# Side-chain swaps in a minibinder against quinol monooxygenase YgiN

The target was quinol monooxygenase YgiN from Armatimonas, possibly a single domain of it.

Target sequence: MVIIEVTSTVHPDKRDAALEAMHVMGVETRKEPGCLHYRFYQDIDDPNTFFVYERWTDGAALDAHMKTPHMDAFRQVVPQAVVGQPIFARYDLEDK

Starting binder: MSEEVRRVLREVLPELREAIELLRRGSSDVRRAKRRLHREVDRRVERMPSPSDRDEVNAFAVVANMYLYFERPDPAEELLREYERKVR

Here is the predicted structure of the unmutated complex.
């Protein structure tokens, strides 16, 4: 099992576009067969900061996710809205 | 793509290439290479006068770092080759 965590902050002027893209990304990603969990959470103290928590069956599921049309669409919007660099974390677990 | 963005990307793409090579080898040095890529991007972005140019270079770095931290060298290399063509 692979766990992905990303914390990112978006520019306030671009937040609405980022939220729409994140919503669509979440809806489509949760349909993927290897997706065990995929949700964005907004920081209650900073409306411009978002956390995504992801669980994947394995690395192959994550590879397939990287090639999806909804990932392509997300990449055209959300990286343009991010201030600085996100905080990325990956955990590989042998949870069966 | 502005000439300023193209110039900055030409300077940082070799750092991405090195990080990908280290990732493929399973080298522990990849952690240092990822930090160097982050630092070299930030240093150059800070000096860019145009906000849209800064955002464009930063967006490249966000996607590159995503692939490196997710340990996906194939999409990272596809991104690298795309940008190497764009900055020629």
């Amino acid at each position: 099992m692979v766990i992905i965590e990303v914390t990112s902050t978006v520019h306030p002027d671009k937040r609405d576009a980022a939220l729409e893209a994140m919503h669509v990304m979440g809806v489509e990603t949760r349909k993927e067969p290897g997706c065990l969990h995929y949700r964005f959470y907004q920081d209650i103290d900073d409306p411009n900061t978002f956390f995504v928590y992801e669980r994947w069956t394995d690395g192959a599921a994550l590879d397939a996710h990287m090639k999806t049309p909804h990932m392509d669409a997300f990449r055209q919007v959300v990286p343009q809205a991010v201030v600085g660099q996100p905080i990325f974390a990956r955990y590989d677990l042998e949870d069966k | 793509m502005s000439e300023e963005v193209r110039r900055v990307l030409r300077e940082v793409l070799p750092e991405l290439r090195e990080a990908i090579e280290l990732l493929r080898r399973g080298s522990s040095d990849v952690r240092r290479a990822k930090r160097r890529l982050h630092r070299e991007v930030d240093r150059r972005v800070e000096r860019m006068p145009s906000p849209s140019d800064r955002d464009e270079v930063n967006a490249f770095a966000v996607v590159a770092n995503m692939y490196l931290y997710f340990e996906r060298p194939d999409p990272a290399e596809e991104l690298l080759r795309e940008y190497e063509r764009k900055v020629r």

Nothing was tested at the bench, so every structure and every effect on binding is a model's prediction.

## N58Y+Y67R

Predicted binding deteriorated sharply versus the template, the best design so far and here the starting binder. On binder helix 3, Asn58 had hydrogen-bonded to the target's Gln85 and the backbone of Val82 and Gly84, while Tyr67 had touched target Met66 and hydrogen-bonded to Arg75. The variant could not be placed reliably. A ring may have crowded the target loop, or the new arginine may have repelled Arg75.

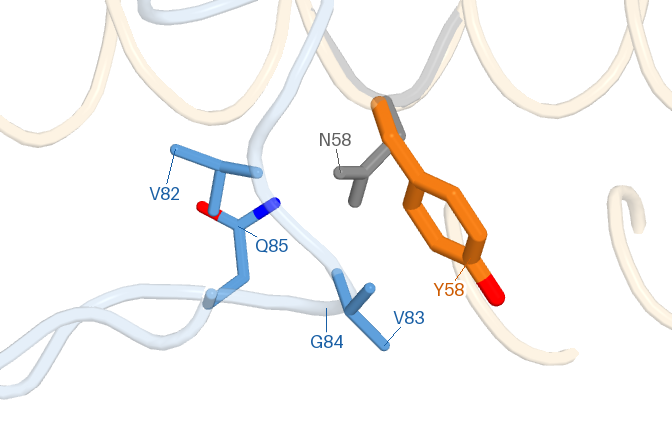
N58Y laid onto the template's pose near target Val82, Gly84 and Gln85, with the old side chain gray, the new one orange and target residues blue. Each close-up shows one of several predicted models, with close polar atoms joined by dashes; the discussion ignores those that don't recur across predictions.

## R31E+F70A

Against the target, the R31E+F70A form was predicted to perform better and became the template. Position 31, on binder helix 2, made no lasting contact either way. Ala70 gave up the phenylalanine's contacts with target Ile4, Val6 and Phe88, but kept Leu62, Met66 and a backbone hydrogen bond to Arg90. Meanwhile, target Gln85 traded its bonds to binder Asn58 and Asn65 for bonds to His38 and Asp42. A smaller residue may have let the binder settle differently, though neither swap was tried alone.

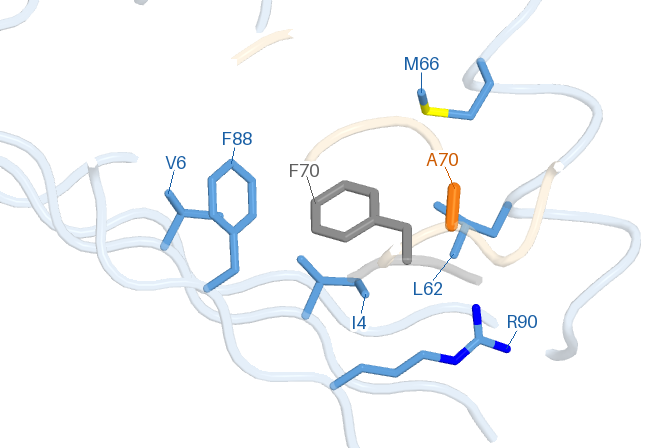
F70A beside target Ile4, Val6, Leu62, Met66, Phe88 and Arg90.

## Y69K+A70K

This pair came out far weaker than the template in the prediction. Binder Tyr69 had rested on the target's strand at Phe88 and Ala89, and Ala70 on Leu62 and Met66. With lysines, no dependable pose emerged, plausibly because positive charges suit neither a greasy surface nor the neighborhood of target Arg90.

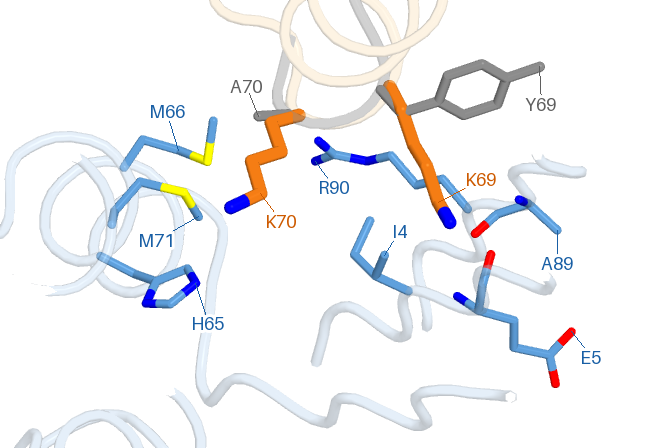
Y69K+A70K laid onto the template's pose near target Ile4, Met66, Ala89 and Arg90.

## N58Q+Y69V

What N58Q+Y69V did was greatly reduce predicted binding. Binder Gln58 added a hydrogen bond to the backbone of target Gly84. Val69 kept Phe88 and the backbone bond to Arg90 but no longer reached Ala89, and binder Asp55 lost hold of target His11. Valine is short and a poor helix former, so it may have been a weak substitute for the ring.

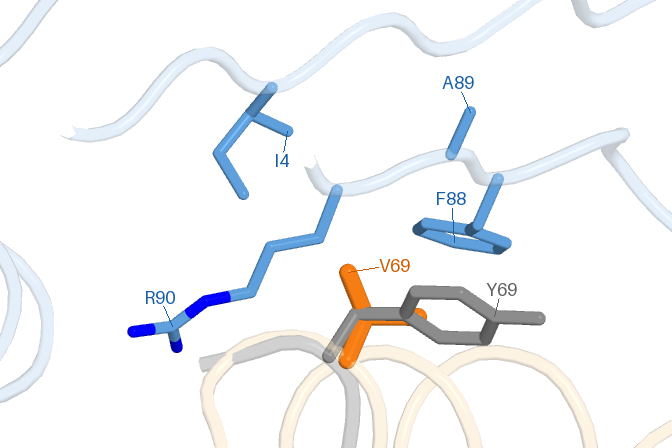
Y69V beside target Phe88, Ala89 and Arg90.

## Y69A

The predicted call on Y69A was a large loss of binding. Alanine still touched target Phe88 but lost Ala89 and the backbone bond to Arg90, and binder Met66 and Tyr67 lost packing on target Phe74 and Arg75, respectively. This lone swap showed that Tyr69 mattered in the model, perhaps because its ring steadied the end of helix 3 against the strand.

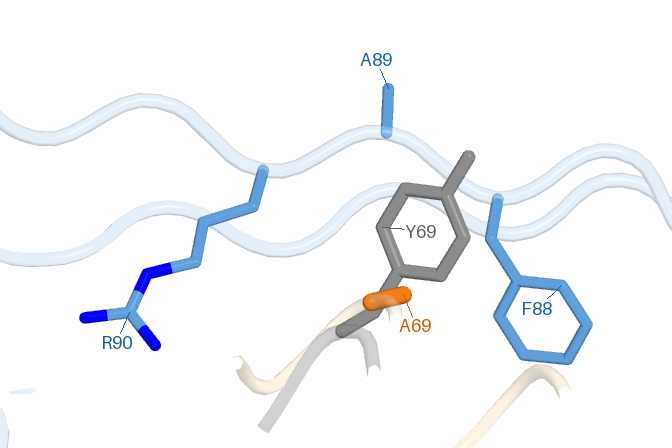
Y69A beside target Phe88, Ala89 and Arg90.

## A70T+R72E

Modelled binding improved, and this variant became the template. Binder Thr70 kept the alanine's contacts. In the following loop, Arg72 had formed a salt bridge with target Asp63 while sitting near the like-charged Lys67. Glu72 left Lys67 but put its own negative charge near Asp63, and binder Tyr69 lost its contacts with target Ala89 and Arg90. These changes did not explain the gain.

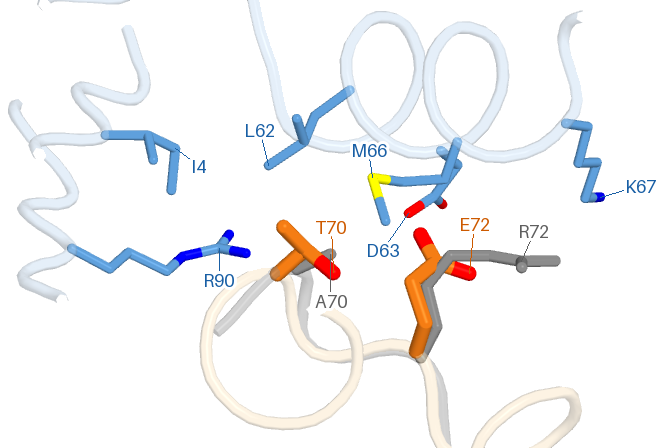
A70T+R72E beside target Leu62, Asp63, Met66, Lys67 and Arg90.

## T70I+E72H

This form was predicted to perform far worse than the template. Binder Ile70 lost target Leu62 and His72 lost Asp63, though both still touched Met66. The pose shifted, pulling binder His38 and Val41 away from target Gln85. Removing a like-charge pairing was thus not enough, and the larger isoleucine may have nudged the helix aside.

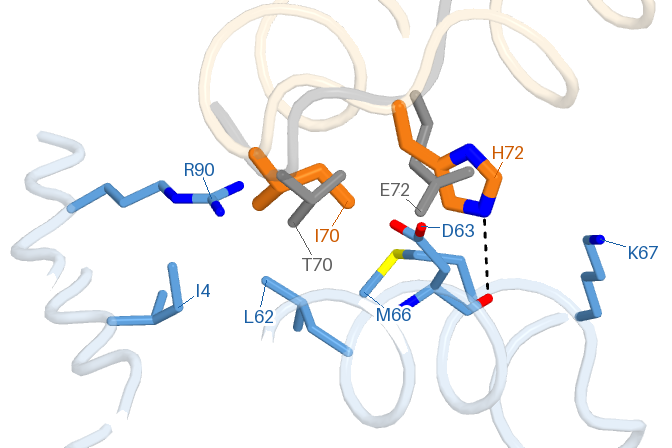
T70I+E72H beside target Leu62, Asp63, Met66 and Arg90.

## V62A

V62A was computed to bind more strongly and became the template. Alanine, midway along binder helix 3, touched target Pro79 and Pro86 just as valine had. Binder Met66 gained Pro79 while losing target Met71, and Tyr69 recovered Ala89 and its backbone bond to Arg90, although His38 lost a hydrogen bond to Gln85. The smaller, helix-friendly residue probably seated the helix more snugly.

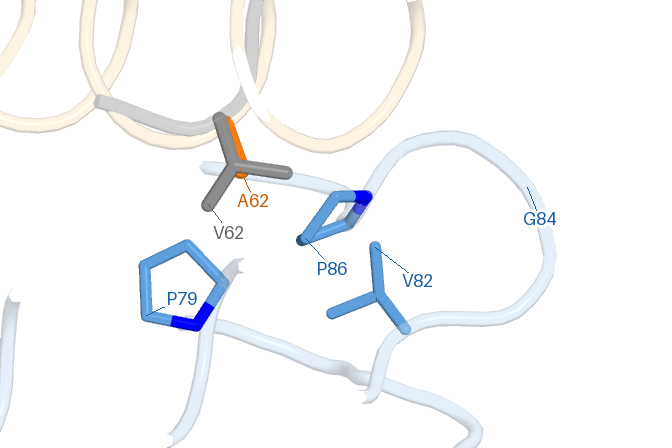
V62A beside target Pro79, Val82, Gly84 and Pro86.

## H38F+Y67I

These swaps cut predicted binding severely, leaving no trustworthy pose. Binder His38 had lain against target Gln85 with a backbone hydrogen bond, and Tyr67 had both packed against and hydrogen-bonded to Arg75. Both new side chains were nonpolar, and losing the tyrosine's hydroxyl was one possible cause.

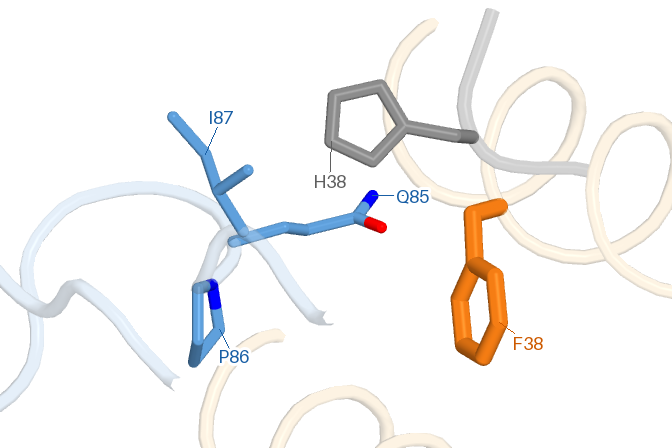
H38F beside target Gln85, Pro86 and Ile87.

## Y69K+T70Y

The prediction here was much weaker binding, with no settled placement. Binder Tyr69 had covered target Phe88 and Ala89, and Thr70 had met Leu62 and Met66. Removing the ring at 69 could have been enough, so this said little about tyrosine at 70.

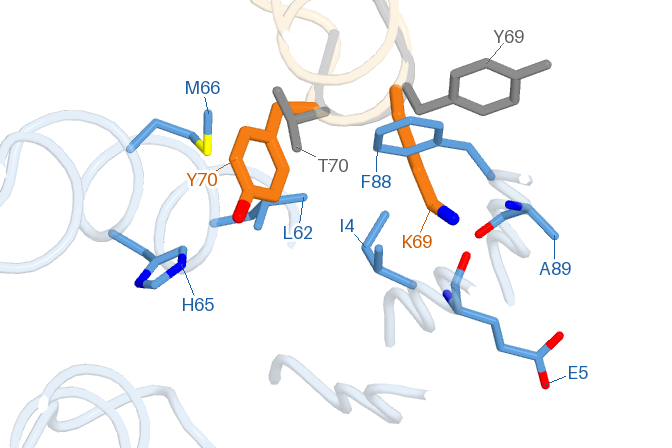
Y69K+T70Y laid onto the template's pose near target Leu62, Met66, Phe88 and Ala89.

## A59H

Predicted binding deteriorated versus the template. Binder Ala59 had touched only target Gln80, whereas histidine also reached Pro79 and hydrogen-bonded to the backbone of Gln80 and Val82. However, binder Val63 lost target Arg75, and binder Met66 lost Pro79. The added bulk may have propped the helix up, buying local contacts at the expense of packing farther along.

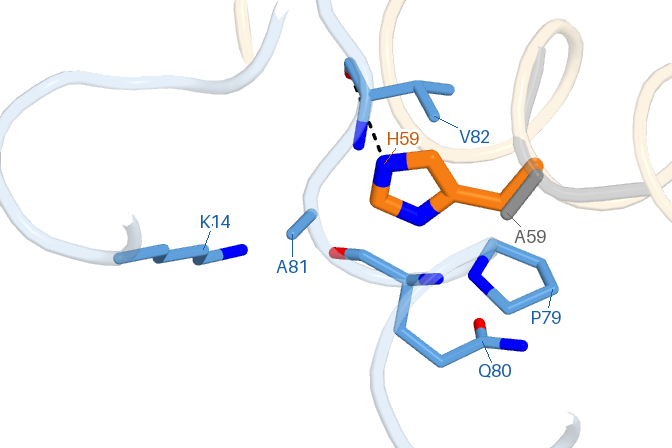
A59H beside target Pro79, Gln80 and Val82.

## N58Y+Y69H

The N58Y+Y69H form fared far worse than the template in the model, and its position on the target was uncertain. Binder Asn58 had sat against target Gly84, where a tyrosine may not fit. Histidine kept a ring at 69, but a smaller, more polar one that might cover Phe88 and Ala89 poorly.

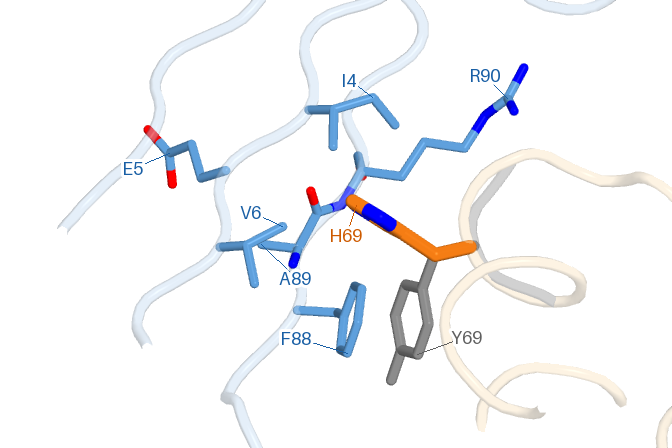
Y69H laid onto the template's pose near target Phe88, Ala89 and Arg90.

## N58P+Y69M

Compared with the template, this variant was predicted to be far weaker and gave no credible pose. Proline may have distorted binder helix 3 opposite target Gly84, while flexible methionine lacked the flat face that Tyr69 had offered Phe88 and Ala89.

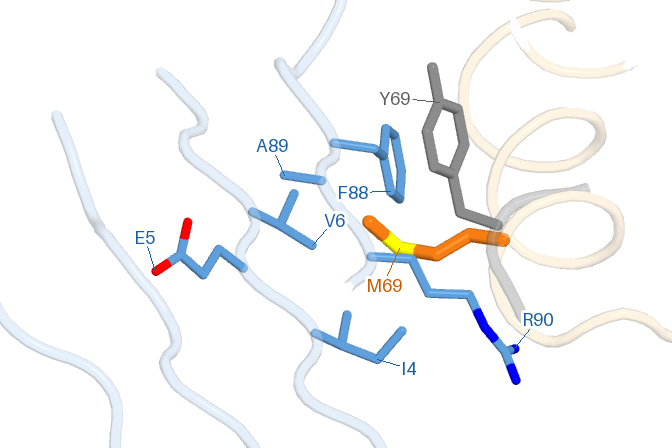
Y69M laid onto the template's pose near target Phe88, Ala89 and Arg90.

## N58F+V63I

This pair markedly reduced computed binding. Binder Phe58 touched target Gln85 as well as Gly84, but Ile63 kept only Pro79, losing the valine's contact with Arg75. Binder Met66 also left Pro79. As with A59H, extra bulk on this face seemed to disturb neighboring packing.

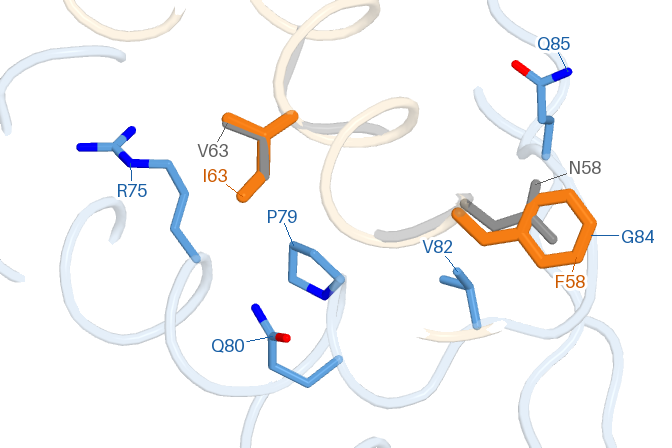
N58F+V63I beside target Arg75, Pro79, Gly84 and Gln85.

## H38Y+D55L

The predicted call was a steep drop in binding. Binder Tyr38 kept the histidine's contacts with target Gln85 and added Ile87. Leu55 lost the aspartate's hydrogen bond to target His11 and only grazed Lys14 and Gln80 through Val82. Binder Asp42 also lost Gln85, and binder Met66 lost Phe74 and Pro79. Leucine probably suited this polar spot poorly, though the swaps were not separated.

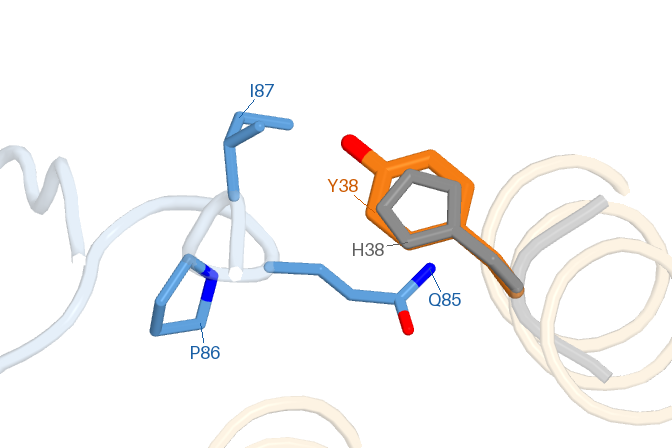
H38Y beside target Gln85, Pro86 and Ile87.

## A59V+E71K

Modelled binding fell far below the template's, and no convincing pose remained. Binder Glu71, in the loop after helix 3, had formed a salt bridge with target Arg90, despite nearby Asp92. Lysine may have turned that attraction into repulsion, and valine may have crowded target Gln80 where Ala59 had fitted.

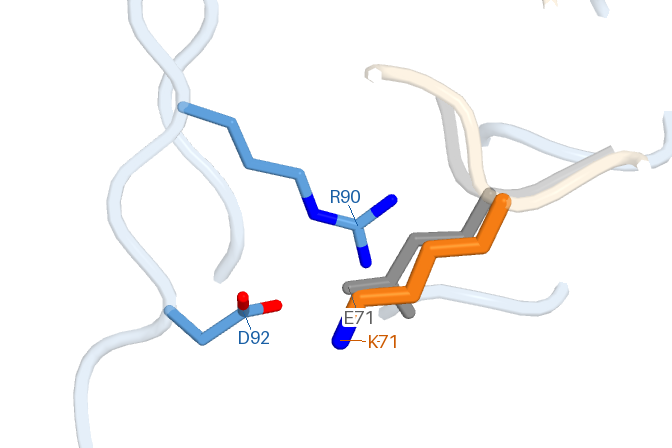
E71K beside target Arg90 and Asp92.

## The resulting design

The best design was the V62A variant, carrying R31E+V62A+F70T+R72E relative to the start. It was predicted to bind far better than the starting binder, with a confidently modelled interface.

Final binder: MSEEVRRVLREVLPELREAIELLRRGSSDVERAKRRLHREVDRRVERMPSPSDRDEVNAFAAVANMYLYTEEPDPAEELLREYERKVR

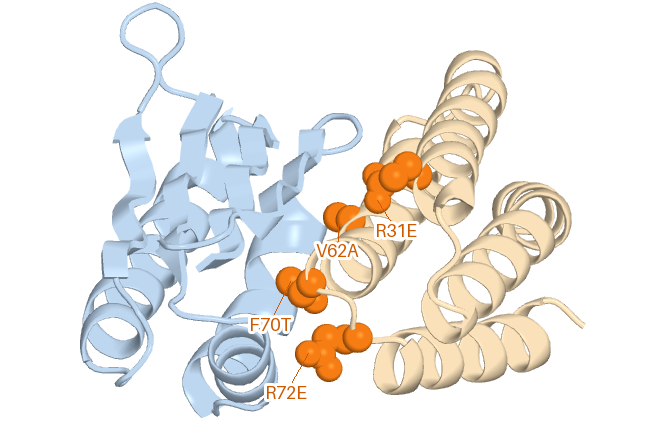
The whole final complex, with the target pale blue, the binder pale orange and side chains that differ from the start as orange spheres.

## What this target wants from a binder

The predictions favored a helix with small side chains facing the target's Pro79 to Pro86 stretch: alanine at binder positions 59 and 62, with Asn58 and Val63 retained. Larger residues carried the interface farther along. Binder Met66 lay against target Phe74, Arg75, Pro79 and Phe88, Tyr67 bonded to Arg75, and Tyr69 covered Phe88 and Ala89. Single swaps directly supported Ala59, Ala62 and Tyr69, while the other preferences rested on paired swaps or contacts alone.

At binder position 70, the favored designs had a compact alanine or threonine against target Leu62 and Met66. Around the edges they kept polar partners: binder His38 and Asp42 for target Gln85, Asp55 for His11, and Glu71 for Arg90.

The predictions argued against replacing Tyr69, adding bulk at 58 or 59, and putting lysine at 69 through 71, near target Arg90. They also gave no reason to chase extra contacts, since a swap that touched more of the target could still lower predicted binding.